Fitting a nanobody to the strands and helices of a methyltransferase

An exposed strand offers backbone hydrogen bonds, while a leucine-bearing helical surface offers nonpolar contact. This site on a methyltransferase from Bacillota combines the two amid charged residues, so a binder faces several kinds of chemistry at once. All structures and binding effects described here came from computation, not from laboratory measurement.

Target sequence: MDKILIEVFVPALARTYDVYIPLTTKLWEVETLLTGAIEELSNDYFAATRDTVLCVRTTGSVLDIGMSAQESGLHHGSRLMLI

Starting nanobody: QVQLQESGGGLVQPGSSLRLSCAASGFTSSSYWMHWVRQAPGKGPEWVSIILQDGSDENYATSVKGRFSISRDNPSKTLYLQMNSLRPEDSAVYYCARDNYYDISGKIRLLARDYRGQGTQVTVSS

A model of the two together, with the target as the first chain:
Amino acid sequence: MDKILIEVFVPALARTYDVYIPLTTKLWEVETLLTGAIEELSNDYFAATRDTVLCVRTTGSVLDIGMSAQESGLHHGSRLMLI
Amino acid sequence: QVQLQESGGGLVQPGSSLRLSCAASGFTSSSYWMHWVRQAPGKGPEWVSIILQDGSDENYATSVKGRFSISRDNPSKTLYLQMNSLRPEDSAVYYCARDNYYDISGKIRLLARDYRGQGTQVTVSS
Repeated sequence: MDKILIEVFVPALARTYDVYIPLTTKLWEVETLLTGAIEELSNDYFAATRDTVLCVRTTGSVLDIGMSAQESGLHHGSRLMLI
Repeated sequence: QVQLQESGGGLVQPGSSLRLSCAASGFTSSSYWMHWVRQAPGKGPEWVSIILQDGSDENYATSVKGRFSISRDNPSKTLYLQMNSLRPEDSAVYYCARDNYYDISGKIRLLARDYRGQGTQVTVSS
């Protein structure tokens, strides 16, 4: 299954991560896995809440996490934000 | 501390070849999958290639498949990218990156920017 490399900015950490994600996995699972990874890497300085969203960095549009990356039109080099 | 240093970039004409090198230190590089990633000005990062820790398998972005070849020499802790038939659209800063984290299911991988080098510039122009 093809994967894409996306850019995820986390304002709470002032950090950008390059994340290799599968095209067909639903974004709710990608977000869950991503937040867990970042919580661990930041020693819990970042902690997801029920208000945490994944959005397109340039437009601020919140992604429909019931869709996959492919269904959402994400591609290599897509710039996202986790807020 | 983890250090990666890319080299081998330059200004070349279309159709040329270049071989990029990445010297790794401060970690057991033979235990990690390694990536090449490139970034053109004003664009997000573009994944180029991945190689498994023992070099037994590799994969490429469709834009470079058949033209680029990734390899590694674990005794010397060096990663390579052989780039053939270069095109202007290959112009970018090229980074090697250590695979930094994967979730337990193996679905995502993070290439934290603290664990990639400064990059090496490749410019392909007339």

Numbering is sequential along each chain, not by antibody convention. At the start, the binder's third variable loop, CDR3, paired its backbone with target Asp18 and Tyr20 and reached across to target Leu33, Leu34 and Ala37. Each step edited the baseline, meaning the best binder so far.

The first step put tyrosine in place of Arg109 in CDR3, and the variant was predicted to bind far more tightly. Arginine had held a positive charge near target Lys3. Tyrosine kept the backbone hydrogen bond and packing with target Tyr20, so relief of repulsion together with a suitable shape probably helped. The pose also shifted, bringing binder Trp33 and Asn59 to that target tyrosine. This became the baseline.

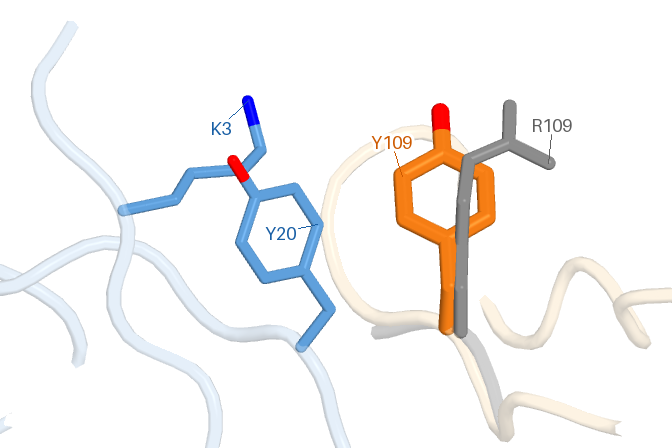
Tyrosine (orange) in place of Arg109 (gray), with target Lys3 and Tyr20 (blue). The close-ups each come from a single predicted structure, whose polar contacts are dashed; the text goes by what most predictions agree on, which may be fewer bonds.

Serine in place of both Ile104 and Gly106 in CDR3 was computed to be strongly unfavorable. Ile104 had rested against target Leu33, Leu34 and Ala37, whereas Gly106 had no consistent partner. The variant could not be placed reliably. Lost nonpolar packing was a plausible cause, although the edits were not separated.

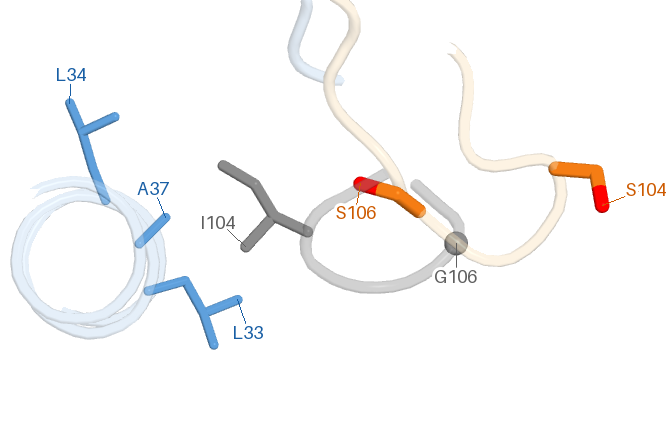
Serine in place of Ile104 and Gly106, overlaid on the baseline pose, with target Leu33, Leu34 and Ala37.

With glycine in place of Lys107 and isoleucine in place of Arg113, both in CDR3, the modelled interface improved. Their respective salt bridges to target Glu29 and Asp18 disappeared, and isoleucine found no lasting contact, but the glycine backbone hydrogen-bonded to target Lys3. Exposed salt bridges often contribute little, which may explain why the trade paid. Both edits were carried forward, with neither earning sole credit.

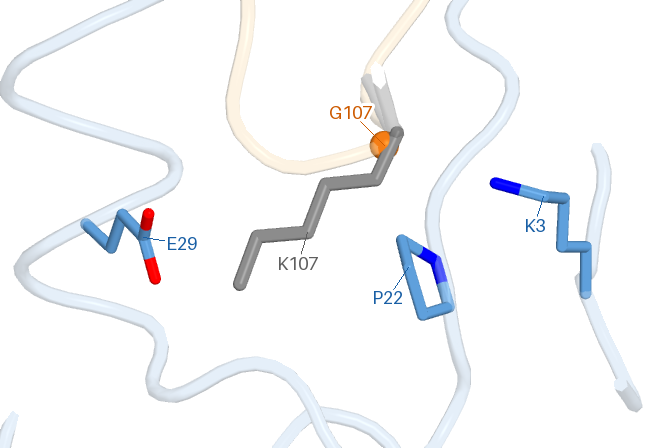
Glycine in place of Lys107, with target Lys3, Pro22 and Glu29.

Isoleucine in place of Tyr109 was expected to hurt greatly. The backbone bond to target Tyr20 survived, but binder Ile50 left that residue, and binder Leu110 lost target Val19 and Leu34. Being uncharged was evidently insufficient here; branching close to the backbone may have disturbed the neighboring packing. Tyrosine stayed.

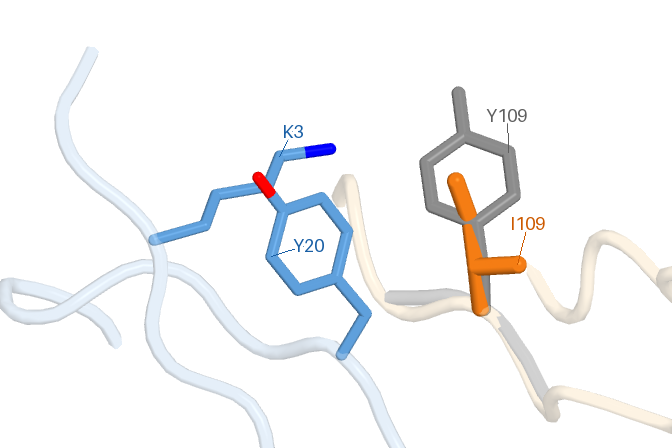
Isoleucine in place of Tyr109, with target Lys3 and Tyr20.

Tyrosine in place of Gly106, with isoleucine in place of Leu110, left predicted binding about the same. The new ring lay against target Leu33, which glycine had only grazed, but binder Ser105 lost that contact. Ile110 kept target Tyr17 and Leu34 while giving up Val19. Gains and losses may have cancelled, and neither edit was kept.

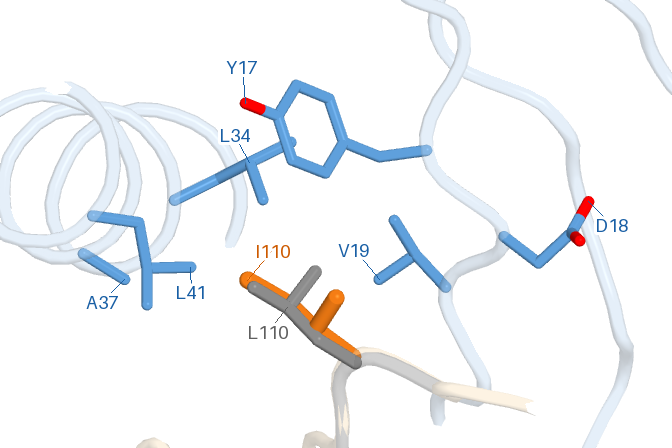
Isoleucine in place of Leu110, with target Tyr17, Val19, Leu34 and nearby residues.

The calculation was essentially indifferent to asparagine in place of Leu52 in CDR2. Neither side chain engaged the target consistently, which probably explained the tolerance despite small contact changes elsewhere. The baseline stood.

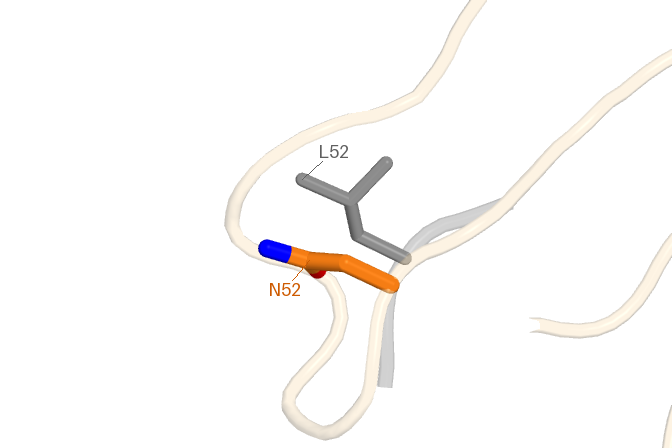
Asparagine in place of Leu52, with no target residue near enough to draw.

Valine in place of Trp33 in CDR1, paired with tryptophan in place of Tyr109, was strongly disfavored by the calculation. Trp33 had leaned on target Tyr20, and valine did not. Trp109 touched that tyrosine and preserved the backbone bond, yet binder Leu110 again lost target Val19 and Leu34. Either the missing ring or the enlarged one could have been responsible, and both edits were dropped.

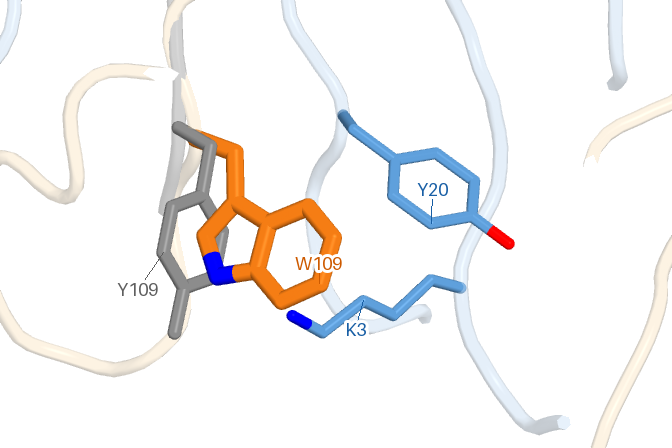
Tryptophan in place of Tyr109, with target Lys3 and Tyr20.

Next came arginine in place of Gly107, which was predicted to bind far more weakly. Glycine had hydrogen-bonded through its backbone to target Lys3, whereas the variant had no dependable pose. A long, positive side chain may have suited neither the loop's shape nor the nearby lysine. Glycine remained.

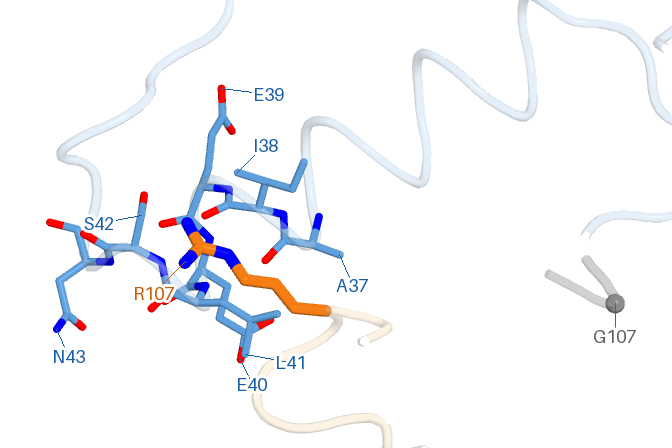
Arginine in place of Gly107, overlaid on the baseline pose, with target Ala37 through Asn43.

Serine in place of Ile104 and aspartate in place of Leu111 were together computed to be highly unfavorable. Ile104 had covered the target helix, while Leu111, also in CDR3, had nestled among target Leu5, Asp18 and Tyr20. No trustworthy arrangement emerged, plausibly because both nonpolar anchors had become polar. The pair was discarded.

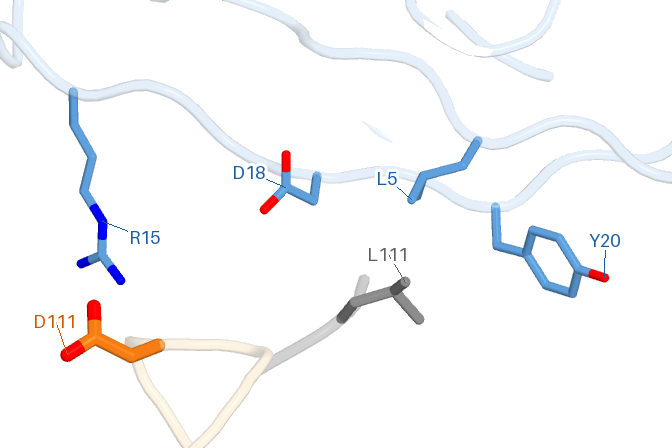
Aspartate in place of Leu111, overlaid on the baseline pose, with target Leu5, Arg15, Asp18 and Tyr20.

Leucine in place of Asp57 in CDR2, again with aspartate in place of Leu111, was expected to hurt severely. The binding geometry was uncertain. Asp57 had lacked a regular partner, so suspicion fell on exchanging leucine's packing for a negative charge beside target Asp18, though this step did not isolate that edit. Neither was retained.

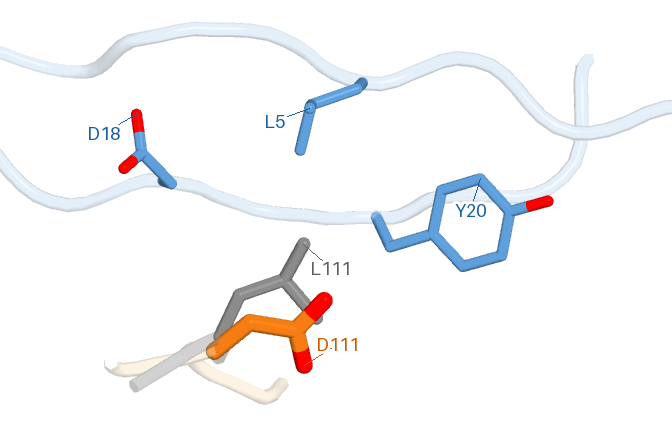
Aspartate in place of Leu111, overlaid on the baseline pose, with target Leu5, Asp18 and Tyr20.

With threonine in place of Ile104 and serine in place of Leu111, the modelled interface deteriorated. Threonine only brushed target Leu33 and Ala37. Serine held the backbone bond to target Asp18 but lost Leu5 and Tyr20. The penalty was milder than with aspartate, perhaps because serine added no charge and threonine retained some nonpolar surface. The baseline was unchanged.

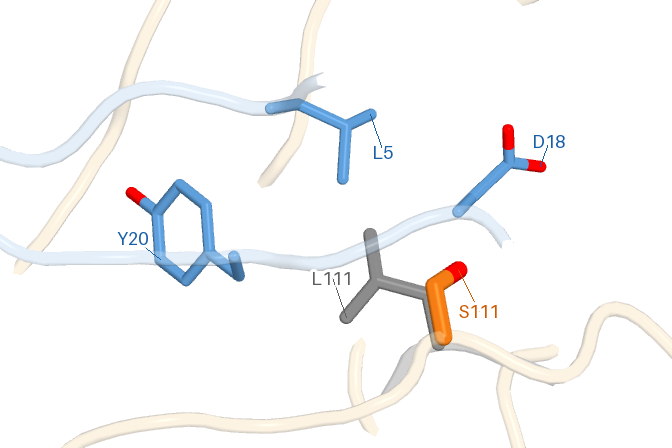
Serine in place of Leu111, with target Leu5, Asp18 and Tyr20.

Aspartate in place of Asn100 and proline in place of Gly107, both in CDR3, were heavily disfavored by the calculation. Position 100 had no stable target contact in either form. Proline met target Pro22 but lost the backbone bond to Lys3, suggesting that its rigid ring excluded a conformation open to glycine. Both were set aside.

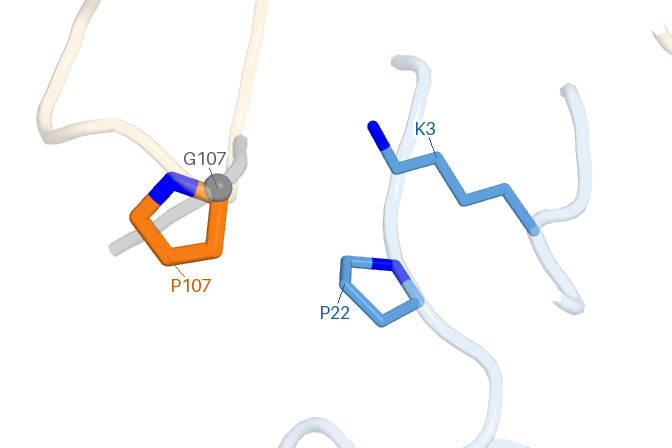
Proline in place of Gly107, with target Lys3 and Pro22.

A variant with aspartate in place of Ser105 and proline in place of Gly107 was predicted to bind much more weakly. Aspartate gave up serine's contact with target Leu33, while proline touched target Pro22 and Glu29 without bonding to Lys3. The repetition cast suspicion on proline, although it was never tried alone. The baseline held.

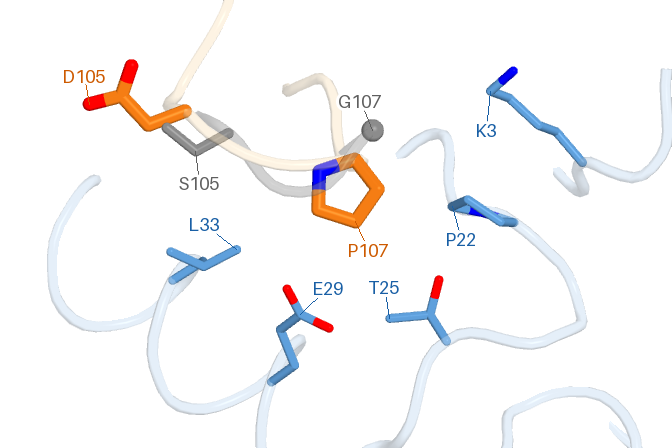
Proline in place of Gly107 and aspartate in place of Ser105, with target Lys3, Pro22, Thr25, Glu29 and Leu33.

Tryptophan in place of Asp57 was computed to be very unfavorable. Unlike aspartate, it reached target Tyr20 and His76. However, binder Ile50 and Trp47 lost their respective contacts with those residues, and binder Asn59 lost its hydrogen bond to the target Lys3 backbone. The large ring seemingly displaced useful neighbors, and it was not kept.

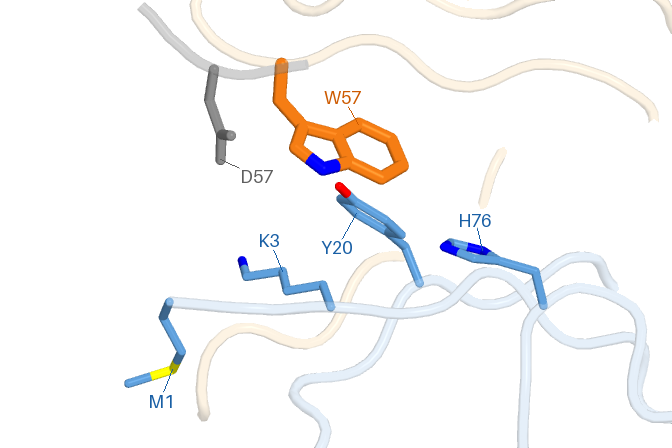
Tryptophan in place of Asp57, with target Met1, Lys3, Tyr20 and His76.

Leucine in place of Tyr102 in CDR3 made no appreciable difference to predicted binding. Tyrosine had skimmed target Glu40 and Leu41, and leucine settled against the latter. This peripheral contact apparently mattered little, and tyrosine stayed.

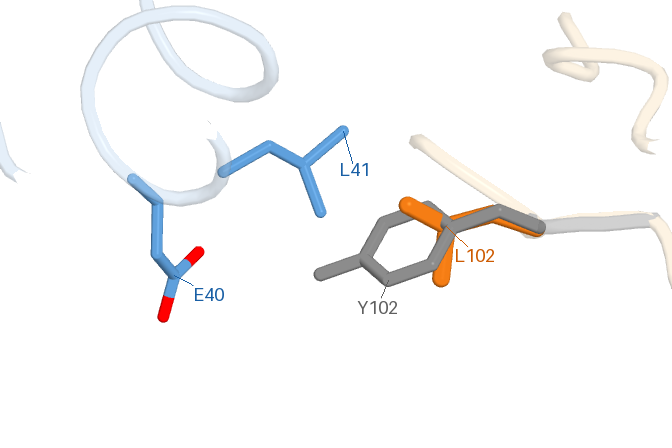
Leucine in place of Tyr102, with target Glu40 and Leu41.

With methionine in place of Ile50 in CDR2 and tyrosine in place of Ile108 in CDR3, the modelled interface deteriorated sharply. Methionine still met target Tyr20. Tyr108 kept target Ile21 and Val30 and added Pro22, Thr25 and Leu33. Meanwhile binder Ile104 lost target Leu34, binder Leu111 lost target Tyr20, and binder Asn59 lost its bond to target Lys3. Crowding was a possible cause, but neither edit was tested alone, and neither was adopted.

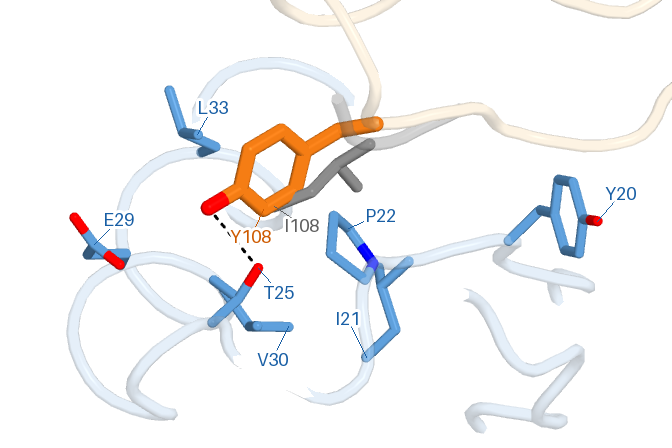
Tyrosine in place of Ile108, with target Ile21, Pro22, Thr25, Val30, Leu33 and nearby residues.

The best design overall came from the third step and was predicted to bind far more tightly than the start. It carried glycine in place of Lys107, tyrosine in place of Arg109 and isoleucine in place of Arg113, and its interface was modelled with confidence.

Final nanobody: QVQLQESGGGLVQPGSSLRLSCAASGFTSSSYWMHWVRQAPGKGPEWVSIILQDGSDENYATSVKGRFSISRDNPSKTLYLQMNSLRPEDSAVYYCARDNYYDISGGIYLLAIDYRGQGTQVTVSS

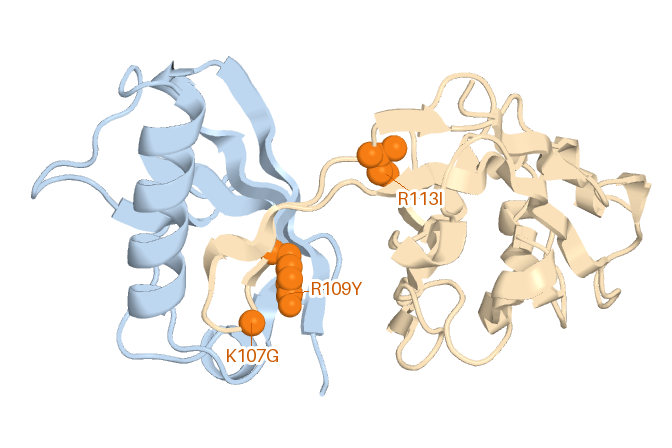
The final complex, with the target pale blue, the binder pale orange and side chains differing from the start as orange spheres.

For this target, the predictions favored a CDR3 whose backbone paired with target Tyr20 and Asp18 through binder positions 109 and 111. Tyrosine was the best residue tried at 109, and glycine at 107. Aliphatic binder side chains supplied the packing: Ile104 on the helix, Ile108 and Leu110 between helix and strand, and Leu111 on the strands. Binder Trp33, Ile50 and Asn59 surrounded target Tyr20, while binder positions 52, 102 and 106 appeared more forgiving.

The predictions argued against positive charge near target Lys3 and a bulky ring at binder position 57. Less directly, paired edits argued against polar residues at 104 and 111, proline at 107 and extra bulk at 108. New contacts were generally not favored when they came at the expense of established packing and hydrogen bonds.